Q: The target is a calponin-homology (CH) domain-containing protein from Trichoplax.

Target sequence: MDENPKDSGNDGSVRKRVGPKVNSSQEKRVMKWIGRCIRESIGEDAYGALRDGVALIKLYNALCPDMHLEYVKPTTLEDQKQNIELFLDYAQDFEVSAEDLFEVEHLLEGTNIPQVLYGIEAFARHIEICGFVVPPFQ

Starting minibinder, 66 residues: SELEEEEEFLKFLMKIVLDIMAFLKELIEEGEGDEEALEEAMSIARRIHSILRKKLKDVQRKIKKQ

Computed backbone of the complex, before any changes:
Amino acid sequence: MDENPKDSGNDGSVRKRVGPKVNSSQEKRVMKWIGRCIRESIGEDAYGALRDGVALIKLYNALCPDMHLEYVKPTTLEDQKQNIELFLDYAQDFEVSAEDLFEVEHLLEGTNIPQVLYGIEAFARHIEICGFVVPPFQ
Amino acid sequence: SELEEEEEFLKFLMKIVLDIMAFLKELIEEGEGDEEALEEAMSIARRIHSILRKKLKDVQRKIKKQ
Repeated sequence: MDENPKDSGNDGSVRKRVGPKVNSSQEKRVMKWIGRCIRESIGEDAYGALRDGVALIKLYNALCPDMHLEYVKPTTLEDQKQNIELFLDYAQDFEVSAEDLFEVEHLLEGTNIPQVLYGIEAFARHIEICGFVVPPFQ
Repeated sequence: SELEEEEEFLKFLMKIVLDIMAFLKELIEEGEGDEEALEEAMSIARRIHSILRKKLKDVQRKIKKQ
């Protein structure tokens, strides 16, 4: 067991995101919508609020009550990765393509938060087809 | 493999059910036909999709164990 370093996501300094800039209006709209769905105040910082995957699991459970997903407490990056992967795996059951969703690293490492926001909107559109009540983004 | 073929078949069935649900939703929104019958058909389709999703997850877990 060598000293494989922890990734840069666990240091105490502010990490700069690498990748496309987030549209502030879209970020606020989607994050407010998620908060309404899960009935929790989670703020407007998509990377900070979503990266551990817990809010995404809560979102799935709120919108698709016929299944109940259990998240792991996100004490490590591996726990956070597992939560994000669980959300993505189940979201694809509604014909949301993997390309319309997002990759784990887009959220876990903050490399493409605009894609994360787009993927959440795509998921919402696809579950609405199934007749679930989906709160409007406005 | 047999599990992977079952997975593809389940995904195919789920797509058909979702297409049916999308069609029913359009009819309901347009006011076509008997609304009560259409809503019952939607409820049935939703239950079928839920059953298929549970079966799909069981198959996918078995594939991961291979």

How does this design sit on the target?

A: The structures and binding effects here are computational predictions rather than measurements, so experiments could show something different. The binder uses two helices. On helix 1, M14, L18, M21 and A22 lie against a target surface formed by D93, F94, E95, I129 and C130. Binder K15 forms a salt bridge with target E95, while binder D19 puts a like charge near it.

On helix 2, R46 rests on target G131 and F132, H49 on target F94, and K54 on target M67. Binder S50 hydrogen-bonds to target D66, which also pairs with binder R53. Binder K57 lies against target Y90 and forms salt bridges with target D89 and D93.

Q: With that as the reference, what does R53K do?

A: It is expected to enhance affinity. The arginine pairs with target D66 and leans on D93 and F94. Lysine instead pairs with target D93, lies against M67 and Y90, and hydrogen-bonds to Y60 and the backbone of Y90. Binder S50 also gains a hydrogen bond to the backbone of target D66. The slimmer side chain may fit better among these residues while keeping a positive charge near the acids. This variant becomes the reference.

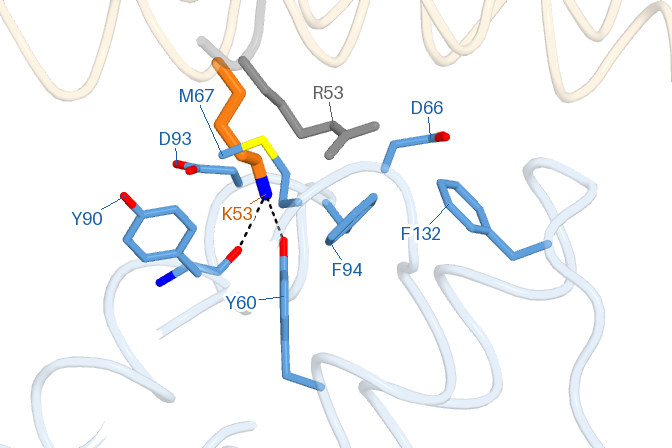
R53K near target Y60, D66, Y90 and D93, with the old side chain gray, the new one orange and target residues blue. Only one of the repeated predictions is pictured each time, with dashes for its possible hydrogen bonds; the discussion ignores those that don't recur across predictions.

Q: What about K53M/K54G/K57L, all on helix 2?

A: A large drop in affinity is expected, and the binder cannot be placed reliably. The changes remove both lysines that pair with target D93, along with the side chain resting on target M67. Glycine also tends to destabilize helices. Any of these could contribute.

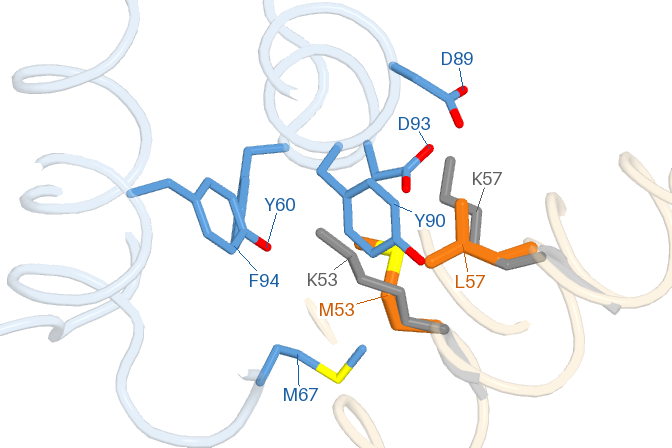
K53M and K57L overlaid on the reference pose, near target D89, Y90 and D93.

Q: How does K15N/M42E/K54R fare?

A: It is expected to reduce affinity sharply. Binder N15 loses the salt bridge to target E95, and E42 has no stable partner where methionine grazes target C130 and G131. The binder sits differently, with R54 meeting target D66, D93 and F94 instead of M67. Its new salt bridge to D66 apparently does not offset the losses.

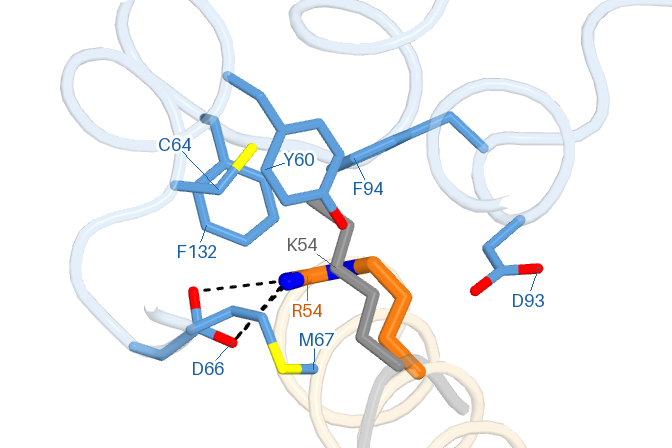
K54R near target D66, M67, D93 and F94, with the old binder overlaid on the new pose.

Q: And K57N by itself?

A: Predicted affinity falls steeply, and no dependable binding arrangement emerges. Asparagine is short and neutral, so it cannot reproduce lysine's salt bridges to target D89 and D93, and probably offers less to target Y90.

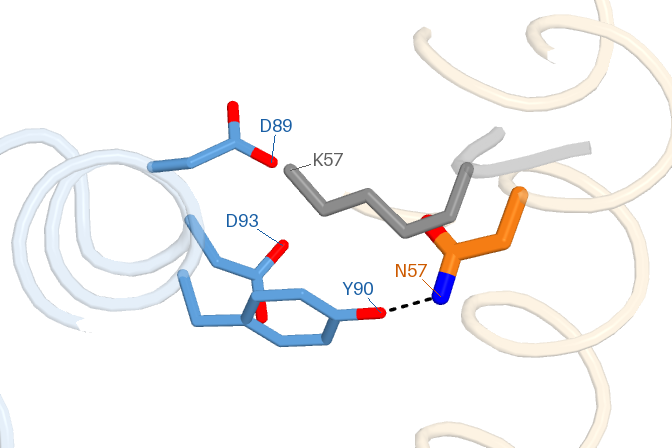
K57N beside target D89, Y90 and D93.

Q: What happens with L18I/D19K/R47K?

A: Together they are expected to reduce affinity greatly. On helix 1, I18 touches the same target residues as leucine: F94, E95 and C130. D19K removes the like charge near target E95 but gains no partner, and binder K15 loses its salt bridge there. Binder position 47, on helix 2, makes no lasting contact either way. The lost bridge may matter, but the contacts do not fully explain so large a drop.

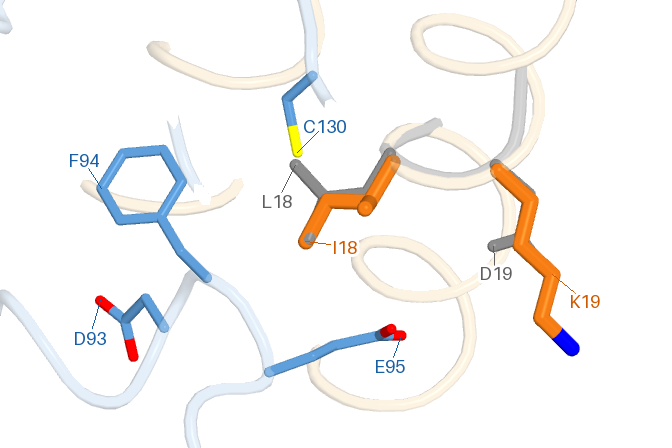
L18I and D19K near target F94, E95 and C130.

Q: What does L56I do on helix 2?

A: Much weaker binding is predicted, with the binder's placement uncertain. Leucine only brushes target D93, so the contacts offer little explanation. Isoleucine branches close to the backbone and may suit the helix less well.

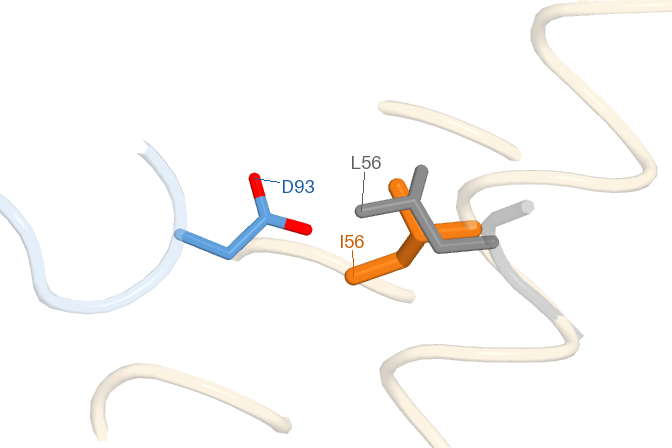
L56I beside target D93.

Q: How about R46F?

A: This change is expected to enhance affinity. In the reference, arginine touches target D66 and F132 and hydrogen-bonds to the backbone of G131. Phenylalanine gives up that bond and lies against target G131 and F132, a patch that plausibly suits a nonpolar ring. Target D66 meanwhile gains a hydrogen bond with binder H49 and a salt bridge with binder K53. The reference is now R46F/R53K.

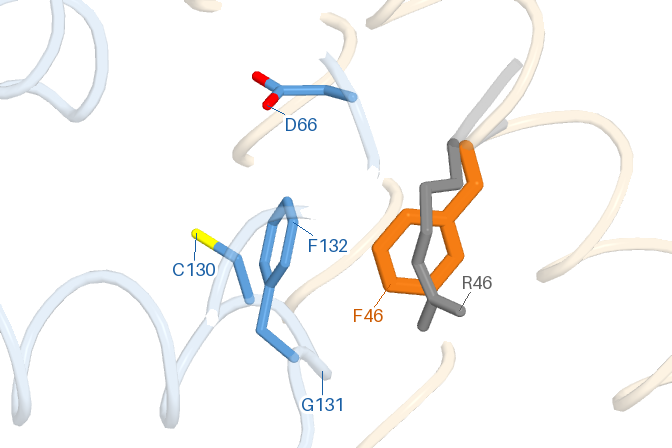
R46F near target D66, G131 and F132.

Q: What comes of H49Y/K57I/Q60K?

A: Affinity is expected to fall substantially. Binder Y49 touches target F94 and F132 but lacks histidine's hydrogen bond to D66. Binder I57 rests on target M67, L69 and Y90, while binder K60 takes over the salt bridges to target D89 and D93. Binder S50 and K53 each lose a polar link to target D66 as well. That disruption may be the cost, though no single change can be blamed.

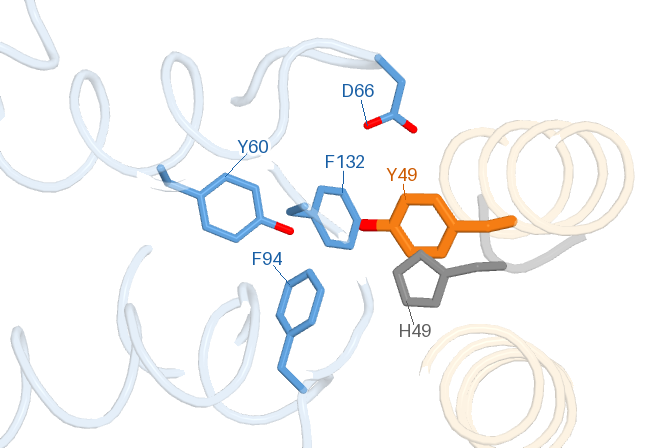
H49Y among target Y60, D66, F94 and F132.

Q: And K25I/K54Q/L56Q?

A: This variant is expected to bind far more weakly and has no trustworthy modelled position. In the reference, K25 on helix 1 hydrogen-bonds to the backbone of target E128, which an isoleucine side chain cannot do. The other changes alter residues beside target M67 and D93. Losing two positive charges near an acidic surface may also hurt.

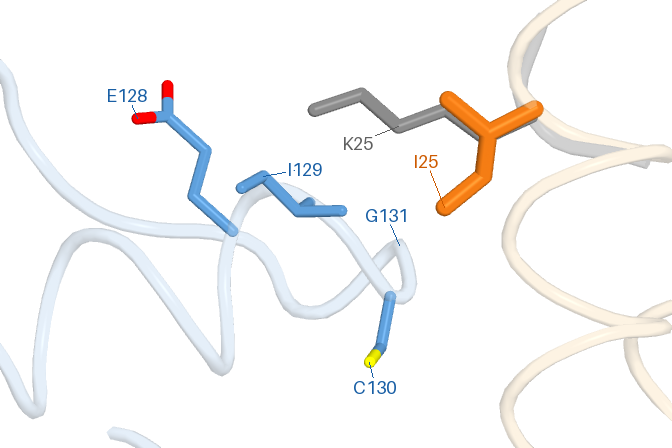
K25I overlaid on the reference pose, near target E128, I129 and G131.

Q: What is the effect of Q60Y in the binder?

A: It is expected to reduce affinity markedly, leaving the binding geometry unresolved. The glutamine, toward the end of helix 2, hardly reaches target D89. A bulky ring may be difficult to accommodate there, but the contacts do not establish a cause.

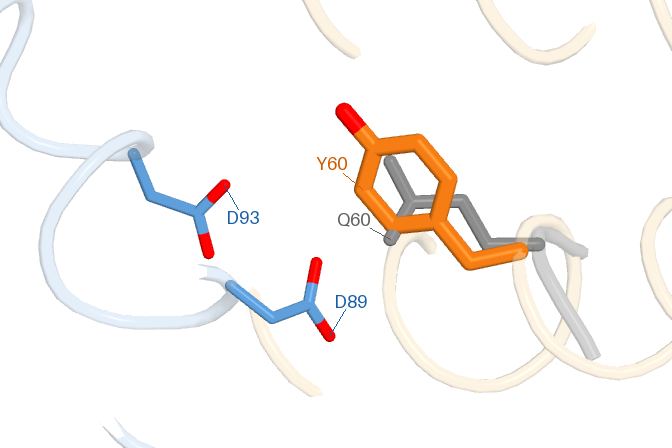
Binder Q60Y overlaid on the reference pose, near target D89 and D93.

Q: What does K57V do?

A: A large loss of affinity is predicted, without a reliable docking position. Valine cannot form lysine's salt bridges to target D89 and D93 or its hydrogen bond to the D89 backbone. This reference seems to depend on those links.

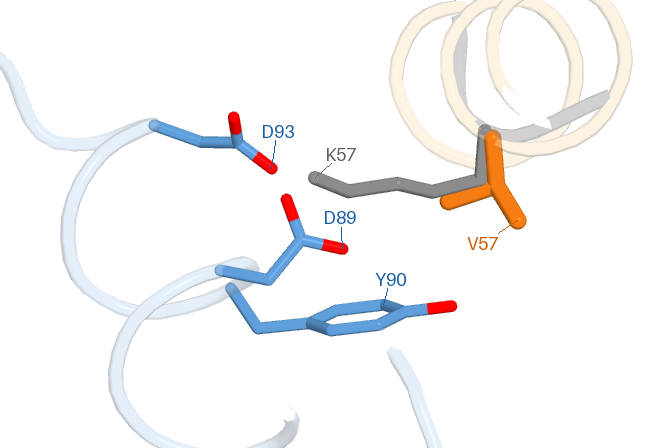
K57V overlaid on the reference pose, beside target D89, Y90 and D93.

Q: And K57Q?

A: This too is expected to reduce affinity greatly, and the complex is poorly defined. Glutamine is longer than valine and can hydrogen-bond, but it is uncharged, which suggests that polarity alone is insufficient beside target D89 and D93.

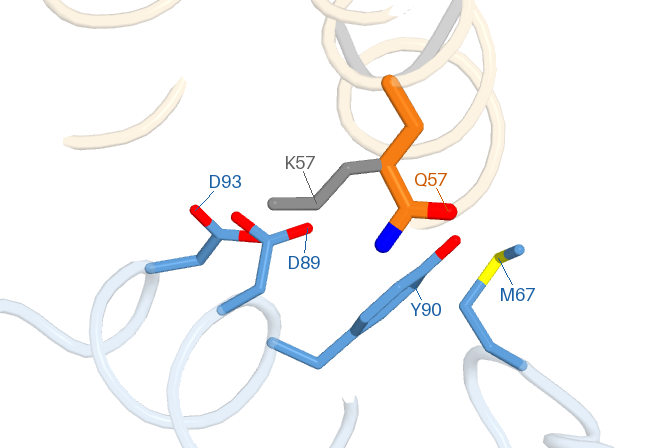
K57Q overlaid on the reference pose, near target M67, D89, Y90 and D93.

Q: How does M21Y/L56S/K57R compare?

A: Its predicted affinity is far lower, and its placement is unclear. Tyrosine puts a rigid ring where flexible binder M21 fits against target C130 and F132. Serine favors helices less than leucine does, and arginine reshapes the charge facing target D89 and D93. This variant cannot separate those effects.

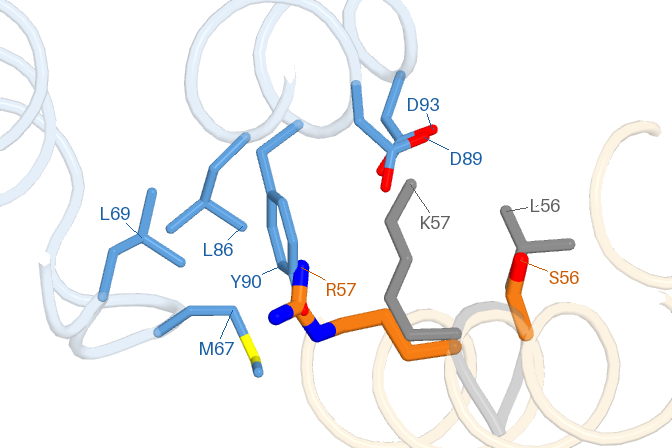
K57R and L56S overlaid on the reference pose, near target D89, Y90 and D93.

Q: What about K15H/A22F/F46W?

A: The combination is expected to reduce affinity severely, with no convincing bound arrangement. Histidine is mostly neutral and unlikely to keep binder K15's salt bridge to target E95. The other changes add bulk against target I129 and against G131 and F132, so crowding is also possible.

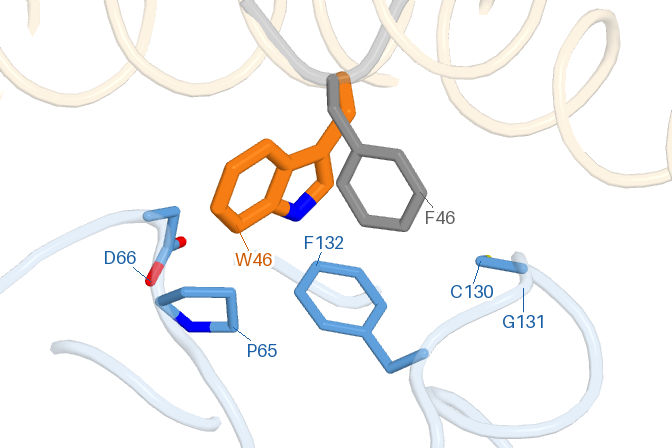
F46W overlaid on the reference pose, near target D66, G131 and F132.

Q: What does K57R do alone?

A: Affinity is expected to drop a long way. Arginine keeps the salt bridges to target D89 and D93 and the contact with Y90, but loses the hydrogen bond to the D89 backbone. Binder K53 also loses its bridge to target D93, and binder H49 no longer nestles against target D66. Charge alone seems insufficient, perhaps because the broader side chain disturbs its neighbors.

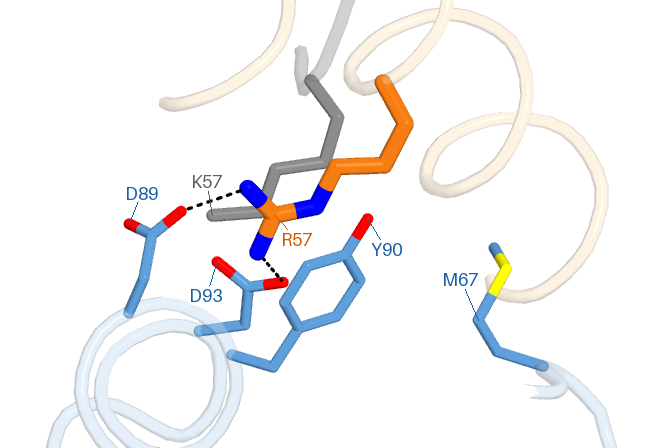
K57R near target M67, D89, Y90 and D93.

Q: And A41M?

A: It is expected to leave affinity about the same. Neither side chain at this helix 2 position consistently reaches the target, which probably explains the indifference. The change is not kept.

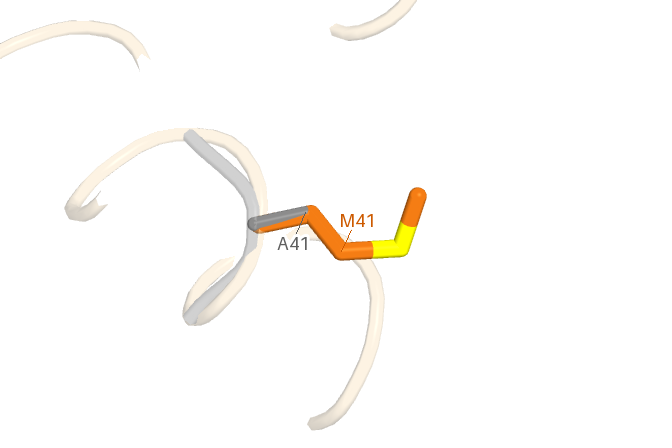
A41M, with no target residue close enough to be drawn.

Q: How does K15Q turn out?

A: It is expected to reduce affinity. Glutamine still touches target E95, but a hydrogen bond replaces the salt bridge. Binder D19 is no longer close to that acid, yet binder H49 and K53 each lose an interaction with target D66. A charged partner for E95 appears preferable, and the reference remains R46F/R53K.

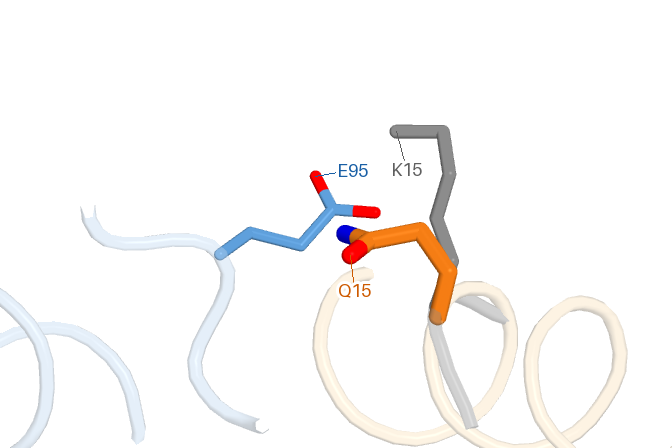
K15Q beside target E95.

Q: What happens with A22K/H49F/K57V?

A: These changes are expected to enhance affinity greatly, and the variant becomes the reference. Where alanine touches only target I129, binder K22 also reaches target C130 and forms a salt bridge with E95. Binder F49 gives up histidine's hydrogen bond to target D66 and lies against D93 and F94. Binder V57 keeps only the contact with target Y90, but binder K53 gains a salt bridge to target D89, and binder S50 and K54 make new contacts with target M67.

K57V alone is strongly unfavorable, so its effect appears to depend on its companions. Plausibly K53 covers the acids that K57 leaves, while K22 and F49 strengthen other parts of the interface. No variant isolates either companion's share.

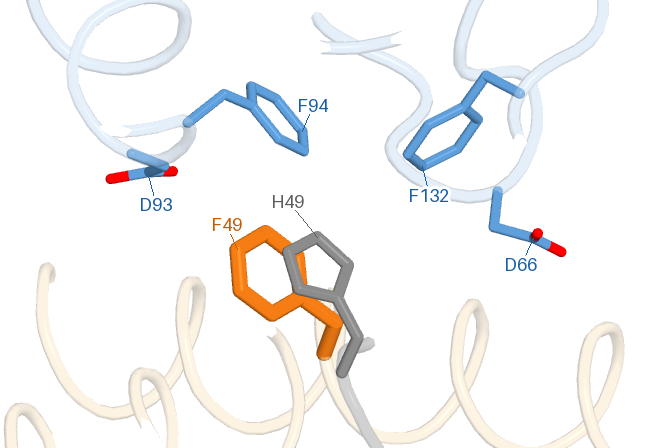
H49F near target D66, D93, F94 and F132.

Q: Which design is best overall?

A: The one carrying A22K/R46F/H49F/R53K/K57V, which has a confidently modelled interface and is expected to bind far more strongly than the start.

Its sequence: SELEEEEEFLKFLMKIVLDIMKFLKELIEEGEGDEEALEEAMSIAFRIFSILKKKLVDVQRKIKKQ

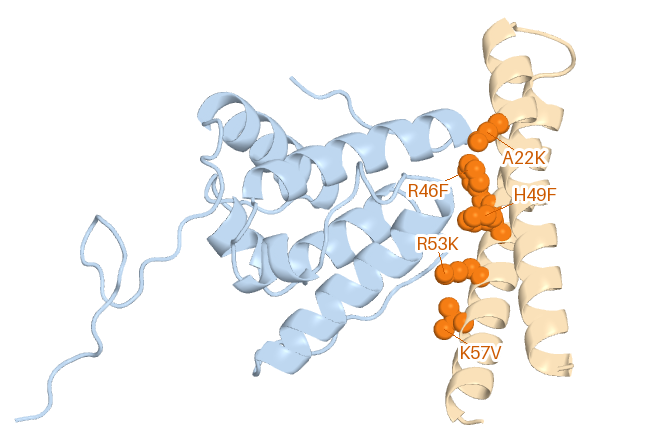
The final complex, with the target pale blue, the binder pale orange and side chains that differ from the start as orange spheres.

Q: What does this target want from a binder?

A: The predictions favor nonpolar contacts flanked by lysines. Binder L18, M21, F46 and F49 cover the target patch around F94, C130, G131 and F132. Lysines at binder positions 15 and 22 pair with target E95, lysine at 53 serves target D89 and D93, and binder S50 and K54 hold the target loop at M67. Binder position 57 favors lysine over every single replacement tried, with valine succeeding only alongside A22K/H49F.

The predictions argue against removing a positive charge without another partner for the target's acids, and against treating lysine and arginine as interchangeable. They also disfavor isoleucine at binder position 56 and tyrosine at 60, even though both sit at the fringe of the interface.